The target is a 2'-5' RNA ligase related enzyme from Thermoproteus tenax.

Target sequence: MEGFRPVKPHITLLKLRRPIETTVSARRFLATLGEVVILPSRSKPRFIALEAKPYSDFLSLRRALEVAVGGSLEERYIEFRPHATLYSVRLKRPSEDELEPALREAASLRGFSFEVREVHLVDTTGGEYKSLRSIKLA

Starting nanobody, numbered sequentially along the chain: QVQLQESGGGLVQPGGSLRLSCAASGSILNVNSFGWYRQAPGKQREPVAISRIGGGTLYAEPVKGRFTISRDNAQNKVYLQMNSLKPEDTAVYYCWLLNRKAKSDSWGQGTQVTVSS

Here is the predicted structure of the unmutated complex.
């Protein structure tokens, strides 16, 4: 697929300044994929994603992680919009016609349910998502 | 435009297995996504298993570990292997394909799966 690189769905909770080893005490919860969004905005399309719901459970998980990582947090001033990323947009300024097929494929996943069971520390510095370790939730 | 027809549904006891088949009227080599949805009485149609070429396969939580989606490109078929069936899996199951280049999707007519003792 030209111009749009599919990825395994992933949900970013925090961005860190540096790798850190920590633990977190948080409960597993059931989540659902919602509406399609273009991030950071439709005028600057870098990712095609689905909302991840419910917001309250994802926010609680994020807050527990913020406590656990402390001063390593990079993204503390960015609005939290939990989402599952499906595509990386490779086109610099895609037209609406170029976006539509990827948006339609993303929409096919609306309503998927999944259990949030673990969080991963991921290295993205090489342009790939490399899981360095994981923490199982209770 | 590809036509889809499901088969393999039926009545099965809890704990049993079924393999659903979906025959396509044309080549499925050019699809970007394929999958299975289901609709239980009084509920909305929901995704069960979706395979995205290059993006992996997703299973809805209630079926994870029990259902397996696959396809046979030479025979133009898509499959859903359903193991350890439960009464809550009772639904009409629909095959689905998305051809991104043609900006079109295709749906089958559905096959009934009933899990009851």
């Amino acid at each position: 697929m030209e111009g749009f690189r599919p990825v395994k769905p992933h949900i970013t909770l925090l961005k860190l300044r540096r790798p850190i080893e920590t633990t977190v005490s948080a409960r597993r919860f059931l989540a659902t994929l919602g509406e399609v969004v273009i991030l950071p905005s439709r005028s600057k399309p870098r990712f095609i994603a689905l909302e991840a719901k419910p917001y309250s459970d994802f926010l609680s998980l994020r807050r527990a992680l913020e406590v656990a990582v402390g001063g390593s947090l990079e993204e503390r001033y960015i609005e939290f919009r939990p989402h599952a990323t499906l595509y990386s947009v490779r086109l610099k300024r895609p037209s609406e016609d170029e976006l539509e097929p990827a948006l339609r494929e993303a929409a096919s996943l609306r309503g998927f349910s999944f259990e949030v069971r673990e969080v991963h520390l991921v290295d993205t510095t090489g342009g790939e998502y490399k899981s360095l370790r994981s923490i199982k939730l209770a | 435009q590809v036509q889809l027809q499901e088969s393999g549904g039926g009545l099965v006891q809890p704990g049993g297995s079924l393999r659903l088949s979906c025959a396509a009227s044309g080549s499925i080599l050019n699809v970007n996504s394929f999958g299975w949805y289901r609709q239980a009485p009084g509920k909305q149609r929901e995704p069960v298993a979706i395979s995205r070429i290059g993006g992996g396969t997703l299973y809805a939580e209630p079926v994870k570990g029990r259902f397996t989606i696959s396809r046979d490109n030479a025979q133009n078929k898509v499959y859903l292997q359903m193991n350890s069936l439960k009464p809550e899996d009772t639904a009409v199951y629909y095959c689905w394909l998305l051809n991104r280049k043609a900006k079109s999707d295709s749906w089958g007519q559905g096959t009934q799966v009933t899990v009851s003792s």

All structures and binding outcomes here are in silico predictions, computed rather than measured.

## Trial 1: CDR3 position 100

We begin with p.Arg100Phe, which is predicted to improve binding. The binder's arginine lies against target Met1, Pro101 and Ala102 and forms a salt bridge with Glu105. Phenylalanine gives up that bridge, keeps the other contacts and adds target Phe4, so a ring seems to suit this nonpolar patch better than a charge. Binder Ile53 also gains a backbone hydrogen bond to Glu105. This variant becomes the incumbent, our best design so far.

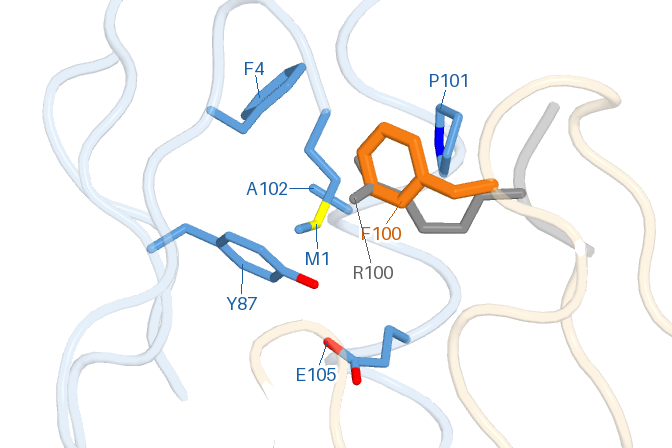
Binder p.Arg100Phe by Met1, Phe4, Pro101, Ala102 and Glu105, with the old side chain gray, the new one orange and target residues blue. Dashes in these pictures mark polar contacts in a single prediction; the text follows the consensus of the predictions, so the two can differ.

## Trial 2: Positions 52 and 103

The pair p.Arg52Val/p.Lys103Asp scores below the incumbent. In CDR2, Arg52 hydrogen-bonds to the backbone of target Val7 and Leu86, while in CDR3, Lys103 forms a salt bridge with target Asp97. With both replaced, the nanobody docks differently: Val52 meets target Ala64, and Asp103 hydrogen-bonds to target Tyr55 and Ser56. We cannot yet separate the two effects.

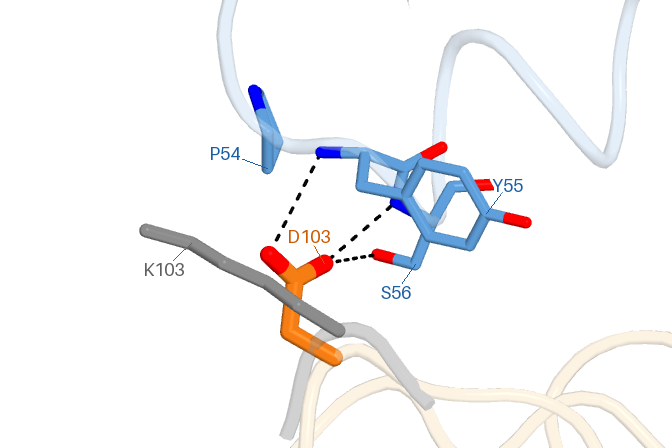
Binder p.Lys103Asp by target Pro54, Tyr55 and Ser56, with the old binder laid onto the new pose.

## Trial 3: CDR2 position 53

With p.Ile53Ser, predicted binding is about the same. Isoleucine rests against target Met1 and Glu105. Serine keeps the backbone hydrogen bond to Glu105 and adds side-chain bonds to Glu105 and Tyr87, while binder Phe100 loses touch with target Phe4. The polar gains may simply offset the lost packing, and Ile53 stays.

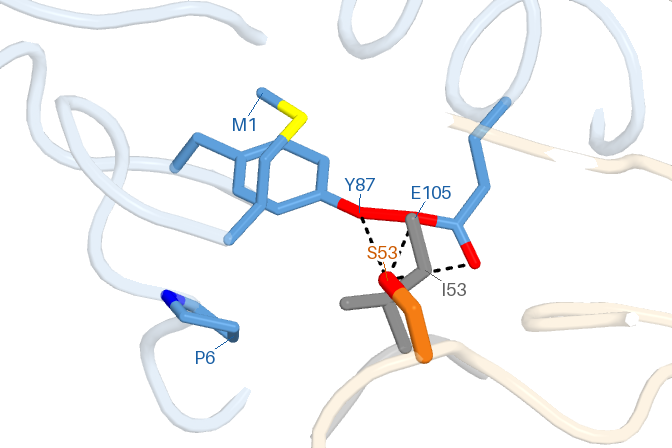
Binder p.Ile53Ser near target Met1, Pro6, Tyr87 and Glu105.

## Trial 4: Positions 52 and 100

Next, p.Arg52Met/p.Phe100Leu is expected to reduce affinity sharply. No reliable docking emerges, so there are no new contacts to read. Methionine cannot reproduce arginine's hydrogen bonds to the target backbone, and leucine offers less surface than phenylalanine to the patch around target Phe4. Either loss could contribute.

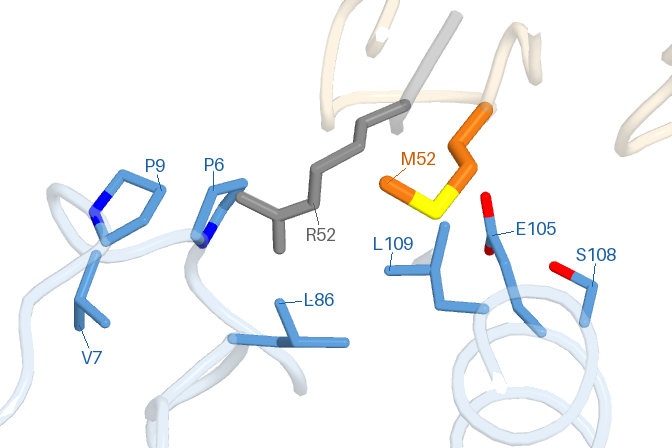
Binder p.Arg52Met with target Val7, Pro9, Leu86 and Glu105.

## Trial 5: CDR2 position 52

On its own, p.Arg52Val scores far below the incumbent. The model cannot place this binder with any certainty, so the one substitution is enough to unsettle the complex. Valine is short and has no side-chain donor, which suggests that arginine's reach to the backbone of target Val7 and Leu86 anchors the loop.

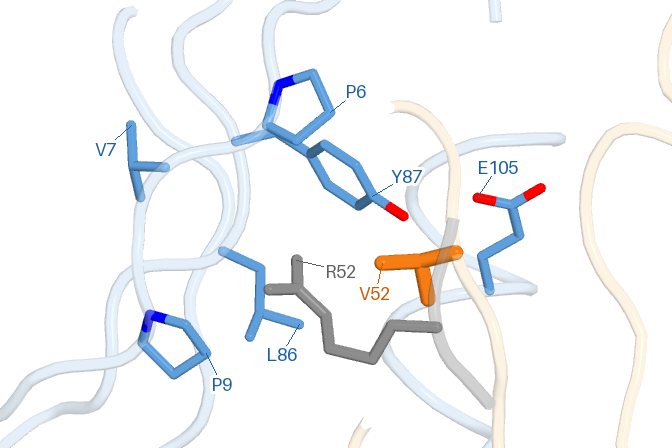
Binder p.Arg52Val with target Val7, Pro9, Leu86 and Tyr87.

## Trial 6: A charge reversal in CDR2

Reversing the charge with p.Arg52Glu is predicted to impair binding severely. The nanobody adopts another pose, where glutamate only grazes target Ser25, Ala26, Ser60 and Ala64. At the original site, a carboxylate could not donate hydrogen bonds to backbone carbonyls, and nearby target Glu105 might repel it.

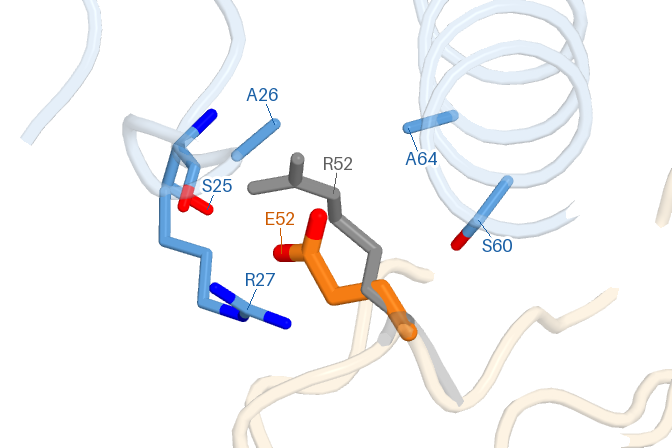
Binder p.Arg52Glu by target Ser25, Ala26, Ser60 and Ala64, with the old binder laid onto the new pose.

## Trial 7: CDR3 position 105

The substitution p.Asp105Ala leaves expected affinity essentially unchanged. The binder's aspartate forms a salt bridge with target Arg104, and alanine still touches that arginine without the charge. The bridge apparently adds little, perhaps because water competes for both partners. The incumbent keeps Asp105.

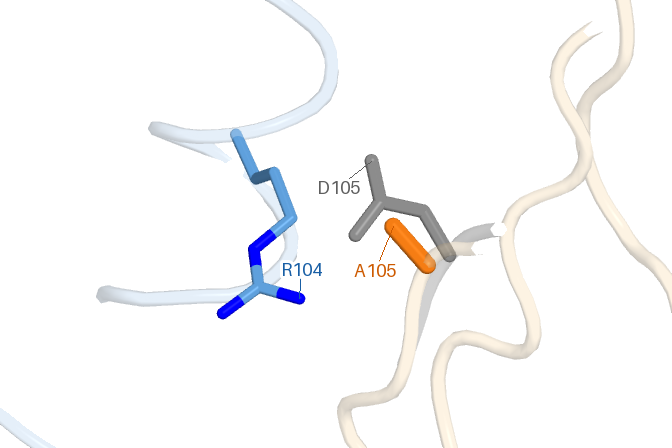
Binder p.Asp105Ala beside target Arg104.

## Trial 8: CDR2 positions 50 and 58

For p.Ile50Glu/p.Leu58Met, the prediction is much weaker binding. In the incumbent, Ile50 leans on target Leu109, and Leu58 covers Leu109 and Phe112. The variant finds no trustworthy pose. Burying a carboxylate against this greasy surface is a plausible cause, though the methionine is not tested separately.

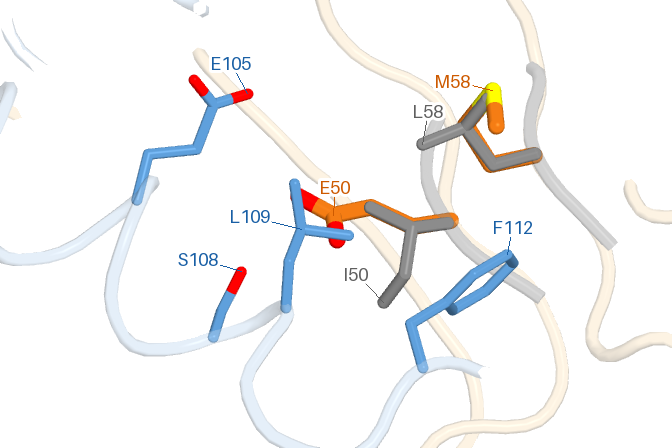
Binder p.Ile50Glu/p.Leu58Met by target Glu105, Ser108, Leu109 and Phe112, with the variant laid onto the earlier design's pose.

## Trial 9: Positions 52 and 105

Together, p.Arg52Phe/p.Asp105Asn score far below the incumbent. Again the docking is too uncertain to interpret. Asparagine removes the salt bridge to target Arg104, but alanine does that at no evident cost. Suspicion therefore falls on phenylalanine, which supplies bulk without arginine's hydrogen bonds to the target backbone.

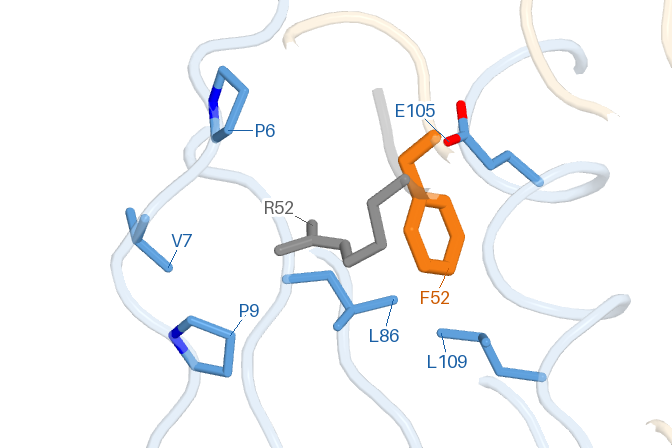
Binder p.Arg52Phe with target Val7, Pro9, Leu86 and Glu105.

## Trial 10: CDR3 positions 100 and 105

We expect p.Phe100Arg/p.Asp105Lys to reduce affinity. The restored arginine only brushes target Met1 and Pro101, and binder Ile53 loses its hydrogen bond to target Glu105. Lys105 still touches target Arg104, but a like charge replaces the salt bridge. Losing the ring fits the first trial, although the lysine may share responsibility.

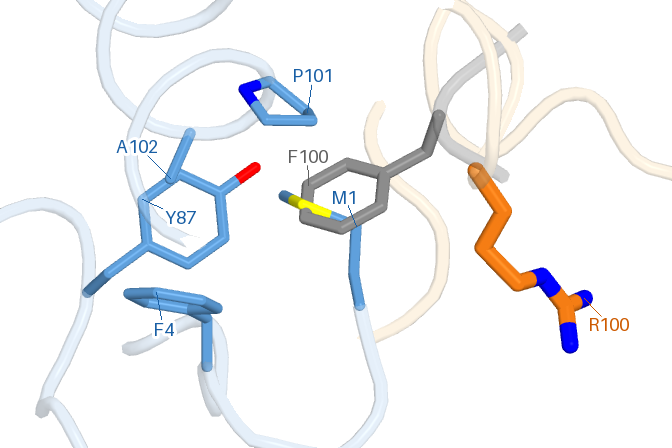
Binder p.Phe100Arg with target Met1, Phe4, Pro101 and Ala102.

## Trial 11: CDR3 position 98

Now p.Leu98Phe is expected to enhance affinity. Leucine sits against Arg104 and Glu105 on a target helix, and phenylalanine extends that contact to Pro101. The broader ring probably covers the proline and the nonpolar stems of the charged residues more fully. Binder Lys103 also gains a backbone hydrogen bond to Arg104. Phe98 joins Phe100 in the incumbent.

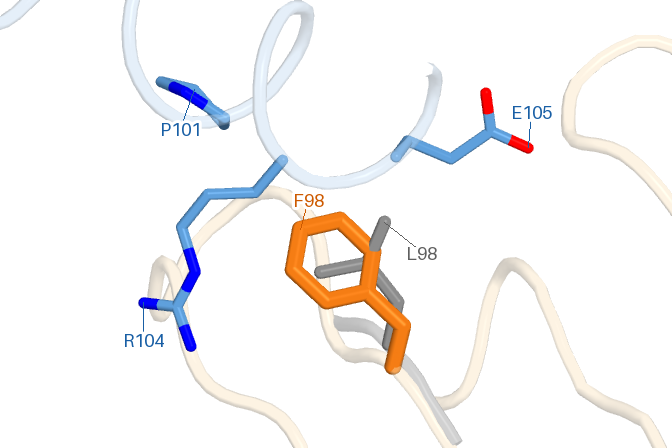
Binder p.Leu98Phe with target Pro101, Arg104 and Glu105.

## Trial 12: Positions 59 and 98

The combination p.Tyr59Leu/p.Phe98Tyr is predicted to impair binding. Position 59, in CDR2, only skims target Phe112 and Ser113 with either side chain. Tyr98 keeps the ring's contacts and adds a hydrogen bond to the backbone of target Pro101, while binder Pro47 loses contact with target Leu109. These small shifts do not clearly explain the decline, and we retain Tyr59 and Phe98.

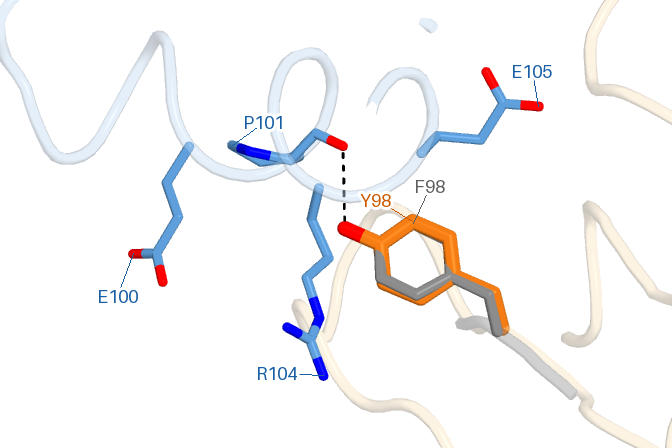
Binder p.Phe98Tyr with target Glu100, Pro101, Arg104 and Glu105.

## Trial 13: CDR2 positions 50 and 55

With p.Ile50Val/p.Gly55Val, the design scores above the incumbent. Val50 retains the contact with target Leu109 and also meets Phe112. Gly55 has no consistent partner, whereas Val55 nestles against Pro6 and Lys8 in a target loop. Binder Arg52 also gains a salt bridge with target Glu105. Added nonpolar contact may explain the gain, but neither valine can be credited alone. Both carry forward.

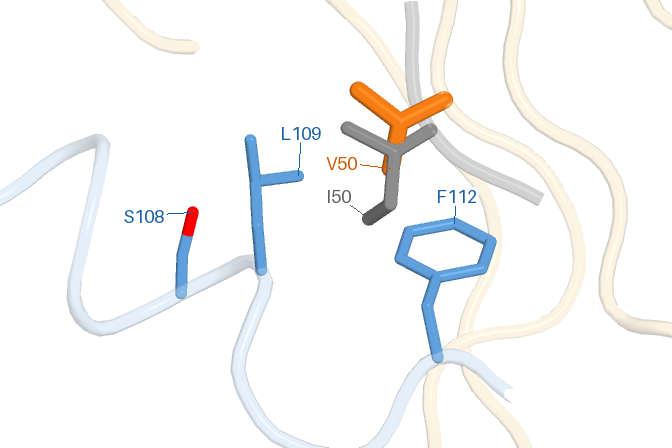
Binder p.Ile50Val with target Ser108, Leu109 and Phe112.

## Trial 14: Another look at position 105

Predicted binding holds steady with p.Asp105Ser. Serine gives up the salt bridge and makes only glancing contact with target Arg104. As with alanine, a small neutral residue seems to serve about as well, and the incumbent is unchanged.

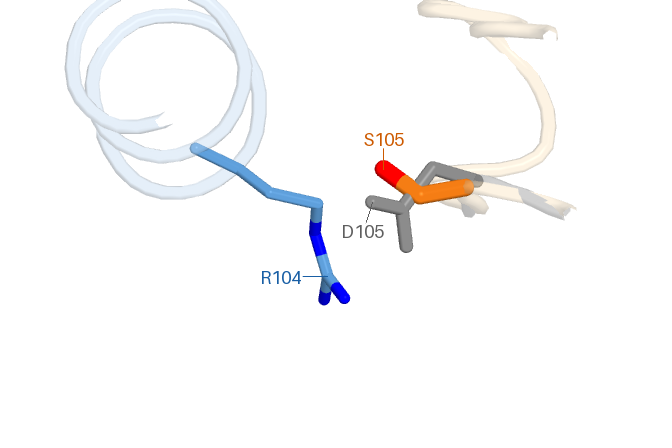
Binder p.Asp105Ser beside target Arg104.

## Trial 15: Another look at position 100

Here p.Phe100Lys is expected to reduce affinity. The incumbent's ring touches target Met1, Phe4, Tyr87, Pro101 and Ala102. Lysine keeps only Phe4 among these and forms a salt bridge with target Glu2, while binder Arg52 loses its bridge to Glu105. A new ion pair seems poor compensation for uncovering the nonpolar patch.

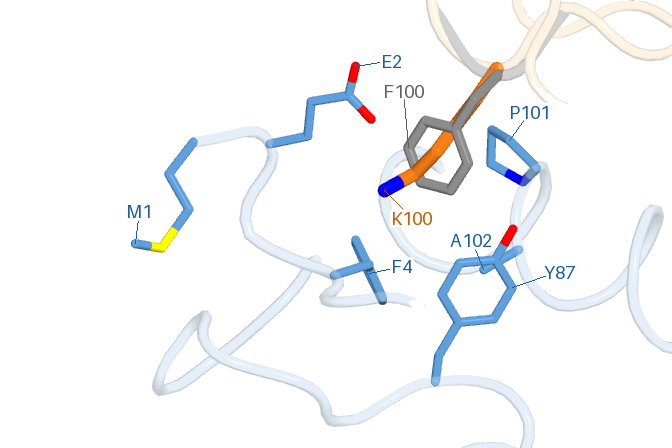
Binder p.Phe100Lys with target Met1, Glu2, Phe4, Tyr87 and Pro101.

## Trial 16: CDR1 position 33

The substitution p.Ser33Asn is predicted to impair binding greatly. Serine hydrogen-bonds to target Glu105, and asparagine bonds to both Glu105 and Tyr87. However, binder Asn32 loses target Met1, and Phe100 loses Phe4 and Ala102. The larger side chain may push its neighbours off the target, though the contacts only partly explain so large a drop. Ser33 stays.

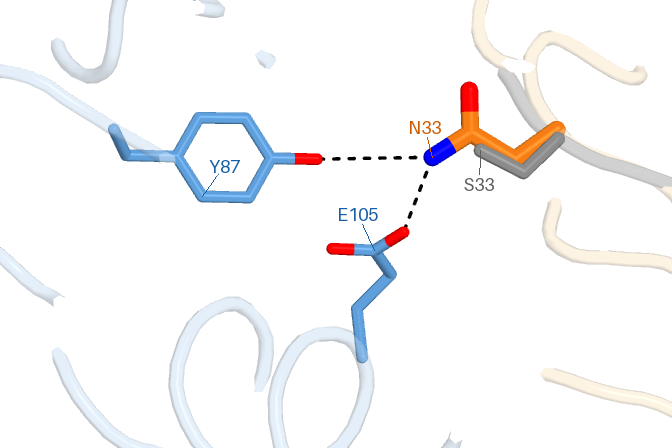
Binder p.Ser33Asn with target Tyr87 and Glu105.

## The resulting design

The best design comes from trial 13 and carries p.Ile50Val/p.Gly55Val/p.Leu98Phe/p.Arg100Phe. It scores far above the starting nanobody, with a confidently predicted interface.

Final sequence: QVQLQESGGGLVQPGGSLRLSCAASGSILNVNSFGWYRQAPGKQREPVAVSRIGVGTLYAEPVKGRFTISRDNAQNKVYLQMNSLKPEDTAVYYCWLFNFKAKSDSWGQGTQVTVSS

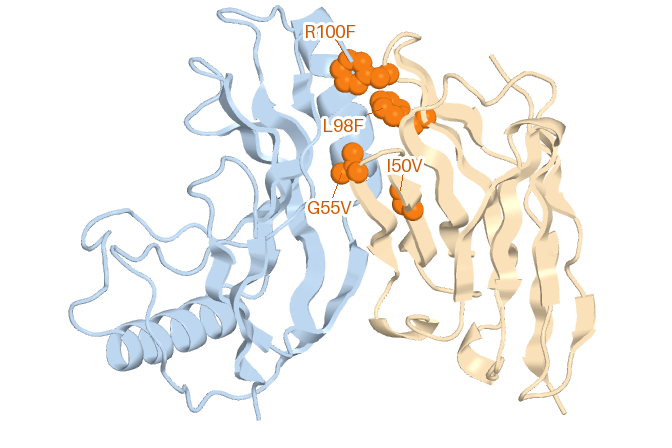
The whole final complex, with the target pale blue, the binder pale orange and side chains that differ from the start as orange spheres.

## What this target wants

The predictions favor phenylalanine at binder position 100, over the patch formed by target Met1, Phe4, Tyr87, Pro101 and Ala102, and again at 98, along the helix. They favor arginine at 52, reaching the backbone of target Val7 and Leu86, and a small serine at 33, bonded to target Glu105. Nonpolar residues at 50 and 58 cover target Leu109 and Phe112, and valine at 55, tested only alongside Val50, extends the interface to target Pro6 and Lys8.

The binder's framework also takes part, though it goes untested: Tyr37 bonds to target Ser108, Pro47 and Ala60 meet Phe112, and Glu61 bonds to the backbone of Ser113 and pairs with Arg117. There is latitude at binder position 53 for serine, and at 105 for alanine or serine.

The predictions argue against replacing Arg52, putting a positive charge at 100, enlarging Ser33 to asparagine and, less certainly, placing an acid at 50. An extra hydrogen bond or salt bridge is unlikely to pay here if it costs the nonpolar packing around it.